The binder covered a surface of the addiction module toxin RelE, from Bacteria candidate phyla, where one face of a helix lies beside several strands and loops. All structures and binding outcomes described here came from prediction, and none from experiment.

The target had the sequence MDLIDCGNDLILSDLKRLKKLKSLKEDLKKYFNYHQNQARNGGNLSCQIATNQGFKICKQRVGTSNPKMSPSEGCRLWFVITQDGYYVKCLLYSAKEEKKFPKRKCFDAVYCKLSEFLDR

The starting design was a 63-residue minibinder: SEEEVREVEERIERGIKKNKEEMKRGNYEEHRIKALQLKSLRRELRRFPEKVKEILKQVEEIV

Predicted starting complex, target first:
């Protein structure tokens, strides 16, 4: 399955908040390529955490290169893959911010951003 | 056919509206997810109208 990267438009405020992670935009492109390769080879993505008819919700630990951080130290990216192949980044926060993002808040943010994307 | 596509689009729109109303009455997450599922099918139908019959089947499964 070929994925369509929808870019960063829905996470711009998150990126602004995380501006000290200078390589983050480049790192996210690398993770898109990683997920694209998984999708092309078949099967579920390793980061998939929920499946609904019409879309899949994924949470990826994101390592960074500048400053250098492992996936556990870096960020958490929540994204959706639609049935027709759109890759929609919905929420991004750092491991340091984890207490501010309980699971219910994360799903709410994903649903809000997916709704915004689907209405365009 | 264009008529069949239009009829399914209208059914999807009614379903989205109904689920948004039901969100206000309870079972918020269930109806929120159904509305998102229907919006996703609407987008797919607009891109691939030749899939109208497959999409109608999925719309019916969402209930």
């Amino acid at each position: 399955m070929d994925l369509i990267d929808c870019g960063n438009d829905l996470i711009l405020s998150d990126l602004k908040r995380l501006k000290k992670l200078k390589s983050l935009k480049e790192d996210l492109k690398k993770y898109f390529n990683y997920h694209q390769n998984q999708a092309r080879n078949g099967g579920n993505l390793s980061c998939q955490i929920a499946t609904n008819q019409g879309f899949k919700i994924c949470k990826q630990r994101v390592g960074t290169s500048n400053p250098k951080m492992s996936p556990s130290e870096g960020c958490r990216l929540w994204f959706v893959i639609t049935q027709d192949g759109y890759y929609v980044k919905c929420l991004l926060y750092s491991a340091k911010e984890e207490k501010k993002f309980p699971k219910r808040k994360c799903f709410d943010a994903v649903y809000c951003k997916l709704s915004e994307f689907l209405d365009r | 056919s264009e008529e069949e596509v239009r009829e399914v689009e209208e059914r999807i729109e009614r379903g989205i509206k109904k689920n948004k109303e039901e969100m206000k009455r309870g079972n918020y997450e269930e109806h929120r997810i159904k509305a998102l599922q229907l919006k996703s099918l609407r987008r797919e139908l607009r891109r691939f109208p030749e899939k109208v019959k497959e999409i109608l089947k999925q719309v019916e499964e969402i209930v």

The binder's second helix made most of the contacts, running past Y111, L114, S115, L118 and D119 on the target's helix and past its F55, Q83, D84 and Y86. The binder's third helix reached target Q53 and Q83. Every mutation was made in the binder, and each mutant was built from and compared with the best design so far.

The first mutant combined L36R, Q58L and E61I. L36 had rested against target F55, Y111, L114 and S115, while Q58 and E61 had hydrogen-bonded to target Q83 and Q53, respectively. Predicted affinity was far lower, and the mutant was dropped. No reliable binding arrangement emerged. A charge in a largely hydrophobic site was a plausible cause, as was the loss of the hydrogen bonds.

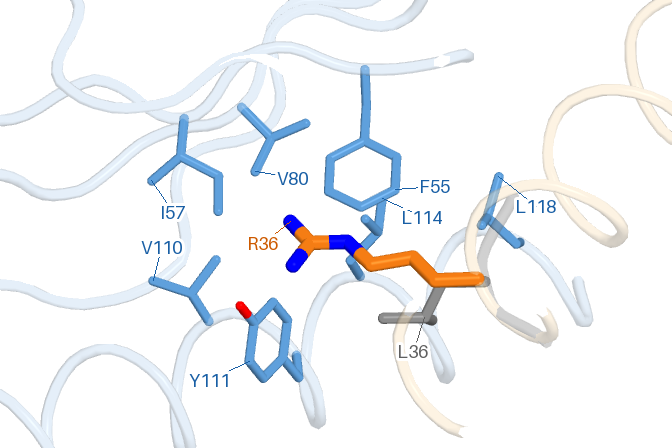
L36R, laid onto the earlier pose near F55, Y111, L114 and L118, with the old side chain gray, the new one orange and target residues blue. These views use one predicted model apiece and draw its polar contacts as dashes; the discussion ignores those that don't recur across predictions.

E29W replaced a glutamate that hydrogen-bonded to target Y111. It was predicted to be deleterious and was not kept. The tryptophan lay against target D108 and Y111, but the hydrogen bond was gone and binder I33 lost touch with Y111. The added bulk apparently did not repay those losses.

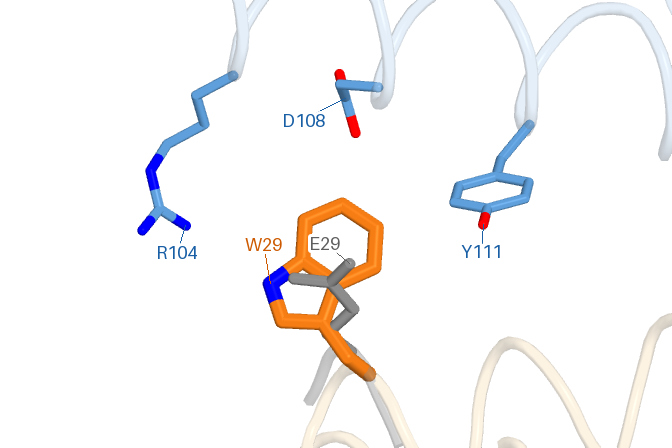
E29W with target R104, D108 and Y111.

E44M changed another glutamate, this one hydrogen-bonded to target Q83. Predicted affinity rose, making this the best design so far. The methionine leaned on target Q83 and D84, and binder R43 gained a salt bridge to D84. Removing a negative charge beside that aspartate may have helped.

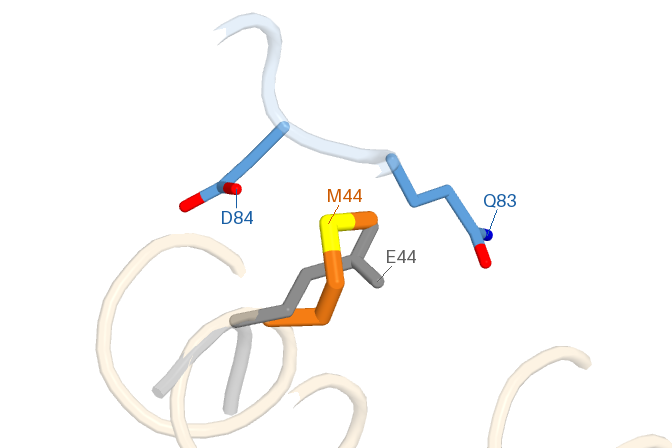
E44M with target Q83 and D84.

A35I enlarged a second-helix residue with no steady target contact. The mutation was predicted to be beneficial and was carried forward. The isoleucine made no steady contact either, but binder L41 and F48 now reached target G54 and D84, and binder Q58 hydrogen-bonded to target Q53. Binder K39 and R42 lost bonds to target S115 and D119, respectively. The gain was probably indirect, perhaps through the binder's internal packing.

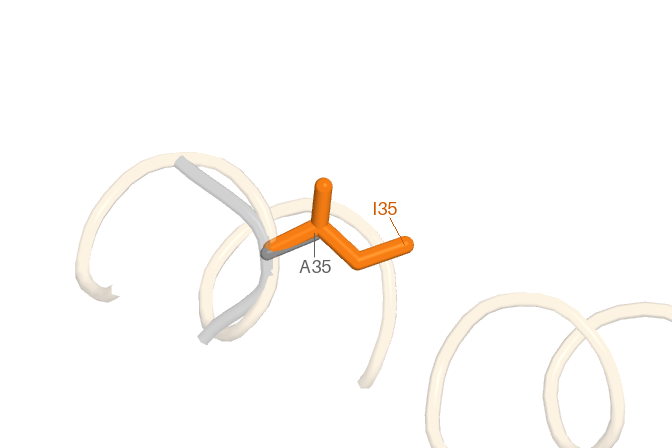
A35I, with no target residue close enough to draw.

R32Q and S40V came together. R32 had formed a salt bridge with target D108 and lain against Y111, while S40 had touched target G54. The pair gave higher predicted affinity and was retained. Q32 kept the Y111 contact without the salt bridge, V40 met target L118, and binder Q37 regained a hydrogen bond to the backbone of target Q53. Valine against leucine is a natural hydrophobic match, though this mutant could not separate the two contributions.

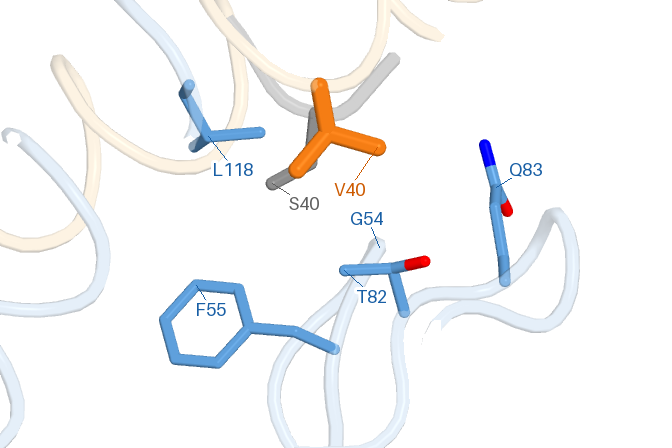
S40V with target G54, F55, T82, Q83 and L118.

K53E reversed a charge on the binder's third helix, at a residue without steady target contact. It was predicted to be neutral and was left behind. The glutamate also stayed clear of the target, which probably explains the indifference.

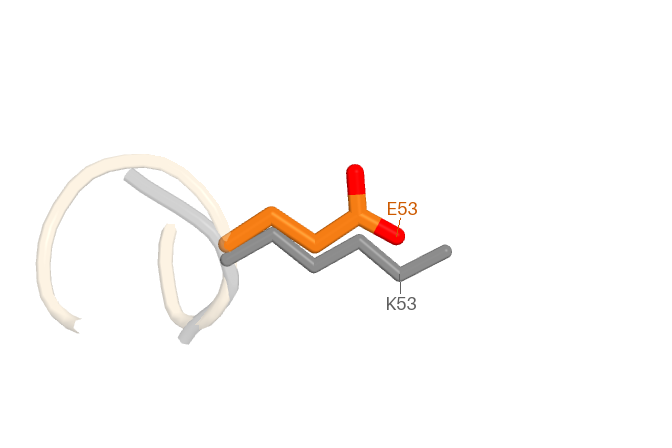
K53E, with no target residue in range.

K20E made the same reversal on the first helix, again away from the target. Predicted affinity fell sharply, and the lysine stayed. Although E20 found no partner, binder R47 lost its packing against target Y86, and binder Q58 and E61 lost their hydrogen bonds to target Q83 and Q53. The contacts did not explain how this distant change acted.

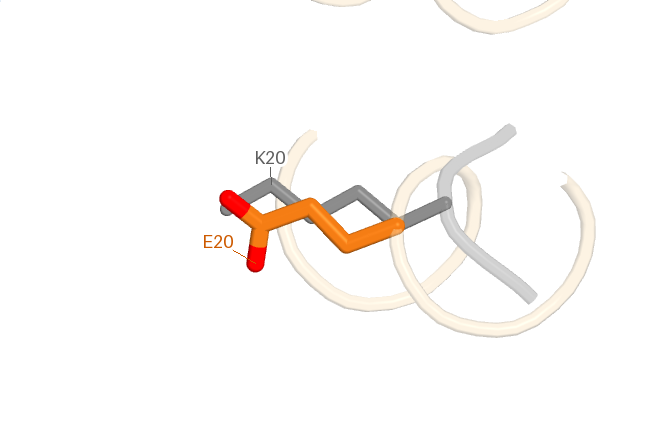
K20E, with no target residue nearby.

E13K altered another first-helix residue that had no steady partner on the target. Predicted affinity was essentially unchanged, so the mutant was set aside. The lysine made no contact, and binder K39's loss of packing against target D119 seemed to cost little.

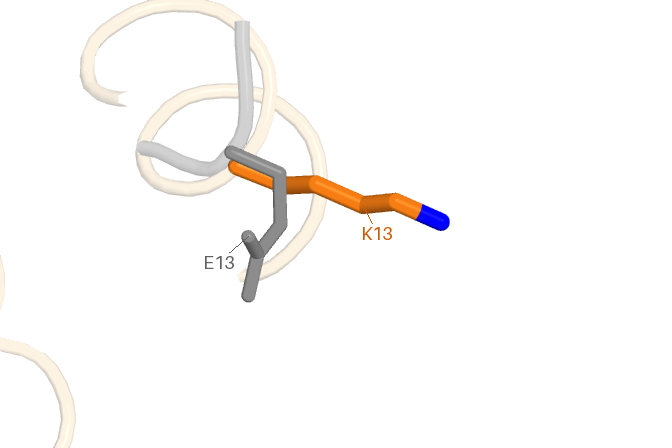
E13K, with no target residue close enough to show.

L36V, V40Y and R47E were introduced at once. L36 had occupied the site around target F55 and Y111, V40 had touched target L118, and R47 had made a salt bridge with target D84 and a hydrogen bond with Y86. The combination was predicted to be strongly deleterious and was discarded. V36 no longer reached Y111, Y40 spread across target F55, Q83, D84 and L118, and E47 lost steady contact. A shortened anchor, a crowding ring or an acid near D84 could each have contributed.

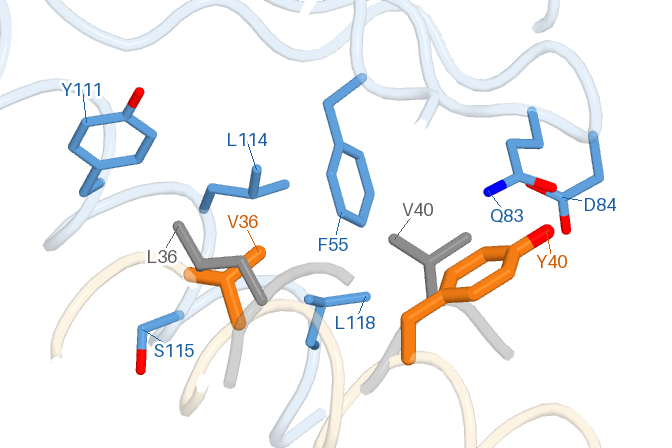
L36V and V40Y with target F55, Q83, D84, Y111, L114, S115 and L118.

R11L replaced a first-helix arginine that lay off the interface. It was predicted to be neutral and was not adopted. The leucine likewise had no steady target contact, so its hydrophobic surface presumably added nothing there.

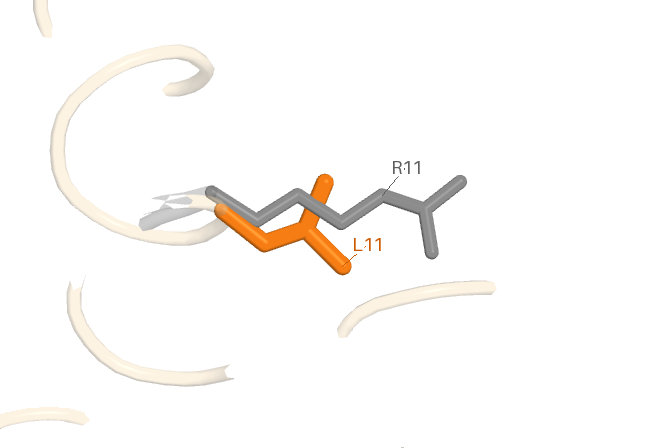
R11L, with no target residue within drawing distance.

V40T exchanged a methyl group for a hydroxyl in the residue that met target L118. Predicted affinity was much lower, and valine was kept. The threonine only grazed target F55 and L118. Since the two side chains are nearly the same shape, polarity was the likely problem.

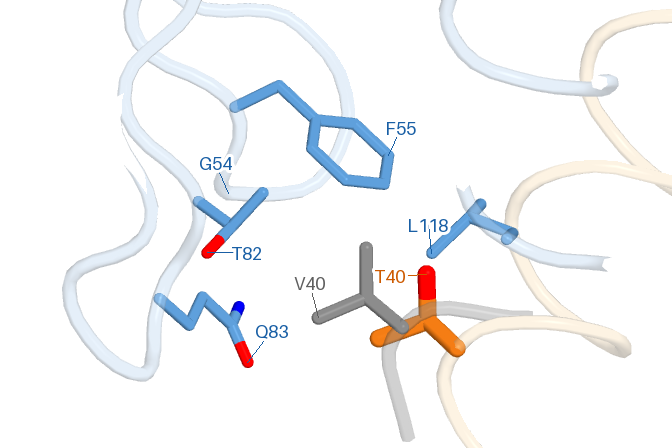
V40T with target G54, F55, T82, Q83 and L118.

L36N and R47M changed the leucine beside target F55 and L114 and the arginine bonded to target D84 and Y86. This mutant was predicted to be highly deleterious and went no further. It could not be placed on the target with confidence. An amide would suit the leucine's hydrophobic site poorly, and methionine could not replace the arginine's polar bonds.

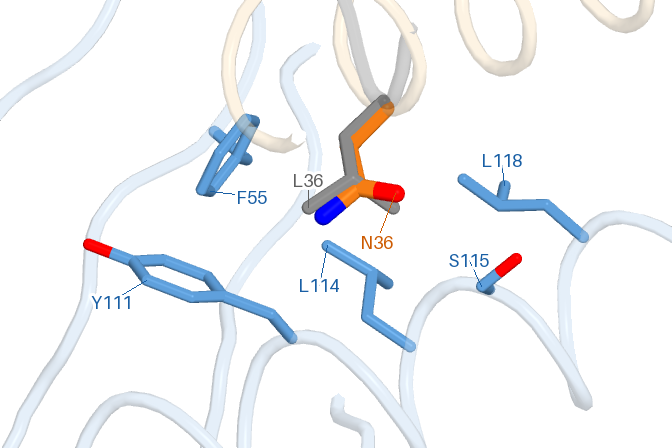
L36N, laid onto the earlier pose, with target F55, Y111, L114, S115 and L118.

R43M replaced an arginine that lay against target F117. Predicted affinity stayed about level, and the mutation was not carried forward. The binder shifted, however, with M43 settling among target L10, V88, L114 and F117. Binder Y28, E29 and Q32 engaged target R104, K103 and F107, while E29 and Q32 left Y111. Gains and losses apparently balanced.

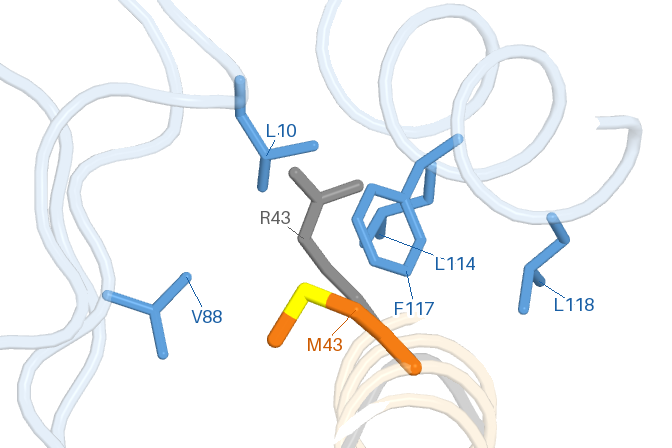
R43M, with the old binder laid onto the new pose, near target L10, V88, L114, F117 and L118.

V40N put an amide in place of the valine touching target L118. A large drop in predicted affinity followed, and the mutant was dropped. The asparagine hydrogen-bonded to target Q83 but left L118, and binder I33 and Q37 lost contacts with target N52, Q53 and F55. As with threonine, a polar group seemed a poor substitute for hydrophobic contact.

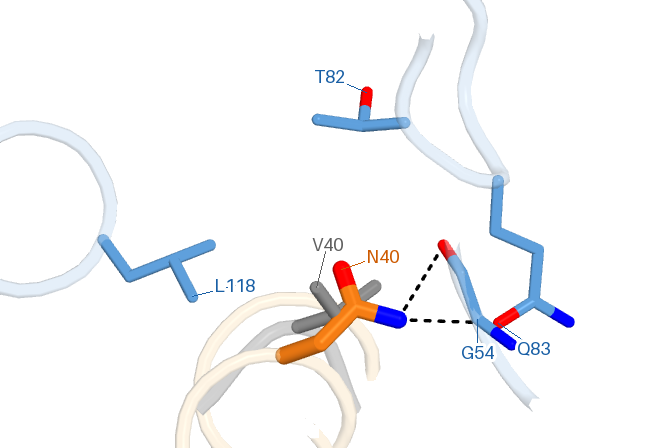
V40N with target G54, T82, Q83 and L118.

E13K returned alongside Q32K and R43N. E13 had no steady partner, Q32 touched target Y111, and R43 touched target F117. Together the mutations were predicted to be beneficial, giving a new best design so far. K13 remained off the interface, K32 kept the Y111 contact, and both N43 and binder R42 hydrogen-bonded to the backbone of target L118. Those bonds may have secured the end of the target's helix. E13K alone had been neutral, but neither of the other mutations was isolated.

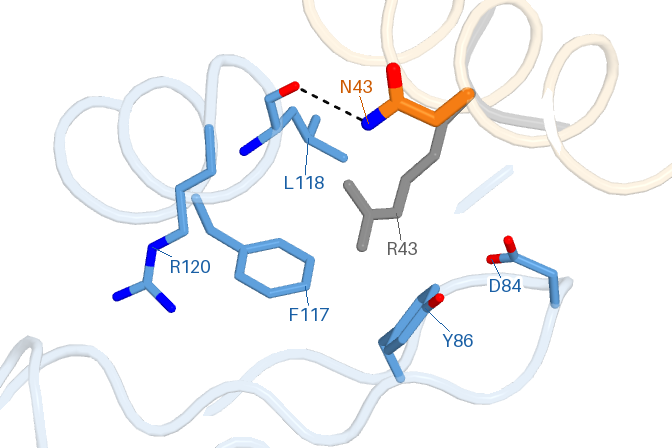
R43N with target D84, Y86, F117, L118 and R120.

R47N and E61T shortened the arginine bonded to target D84 and Y86 and the glutamate hydrogen-bonded to target Q53. The pair was predicted to be neutral and was not retained. N47 merely brushed Y86, T61 preserved the bond to Q53, and binder I33 gained contact with target F55. The salt bridge to D84 thus appeared dispensable in this setting.

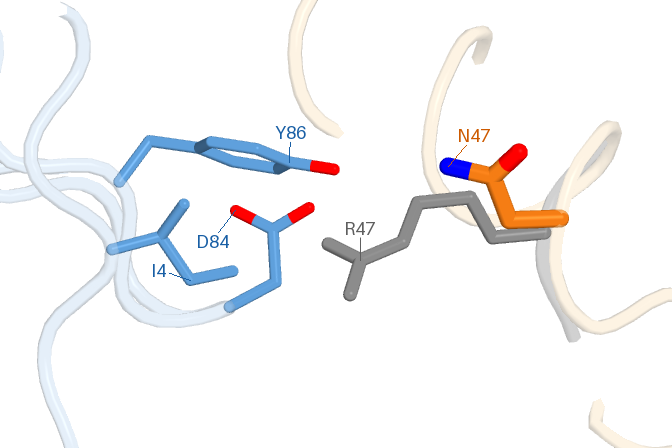
R47N with target I4, D84 and Y86.

L36S changed only the leucine seated against target F55, Y111, L114 and S115. Predicted affinity was far lower, so leucine remained. No dependable pose was found. A small polar residue presumably left the hydrophobic site unfilled, consistent with the earlier mutants that altered this position.

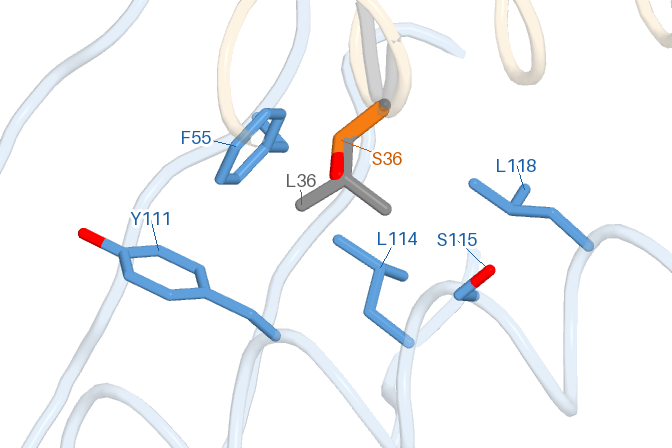
L36S, laid onto the earlier pose, with target F55, Y111, L114, S115 and L118.

K39Y and R42H replaced basic residues that both formed salt bridges with target D119. K39 also hydrogen-bonded to target S115 and touched L118, and R42 bonded to the L118 backbone. The pair was predicted to be severely deleterious and was discarded. The binder's placement became uncertain, plausibly because neither ring offers a long, reliably positive partner for D119.

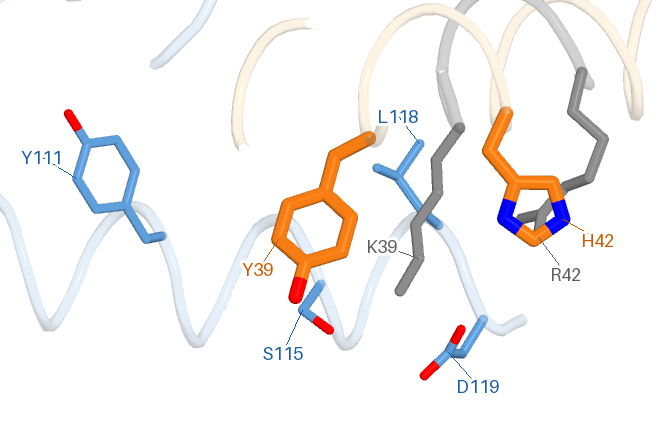
K39Y and R42H with target Y111, S115, L118 and D119.

The best design overall carried E13K, R32K, A35I, S40V, R43N and E44M. Its predicted affinity was far higher than that of the starting design, and its interface was modelled with confidence. Its sequence was SEEEVREVEERIKRGIKKNKEEMKRGNYEEHKIKILQLKVLRNMLRRFPEKVKEILKQVEEIV

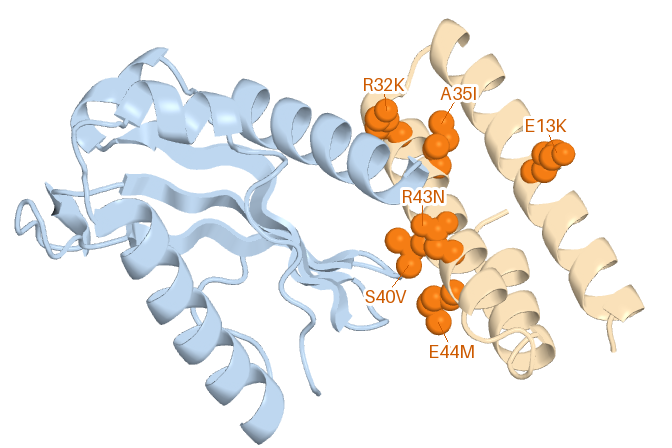
The final complex, with the target pale blue, the binder pale orange and side chains that differ from the start as orange spheres.

For this target, the predictions favored a hydrophobic center on the binder's second helix: leucine at 36 against target F55, Y111 and L114, and valine at 40 against target L118. Around it they favored glutamate at 29 for target Y111, basic residues at 39 and 42 for target D119, methionine at 44 beside target Q83 and D84, and isoleucine at 35, just off the interface. Asparagine at 43, bonded to the target's backbone, belonged to a favorable combination, while 32, 47 and 61 tolerated some polar alternatives. The predictions argued against polar replacements for L36 or V40, tryptophan at 29, exchanging both basic partners of D119 for rings, and glutamate at 20, even though that position never steadily touched the target.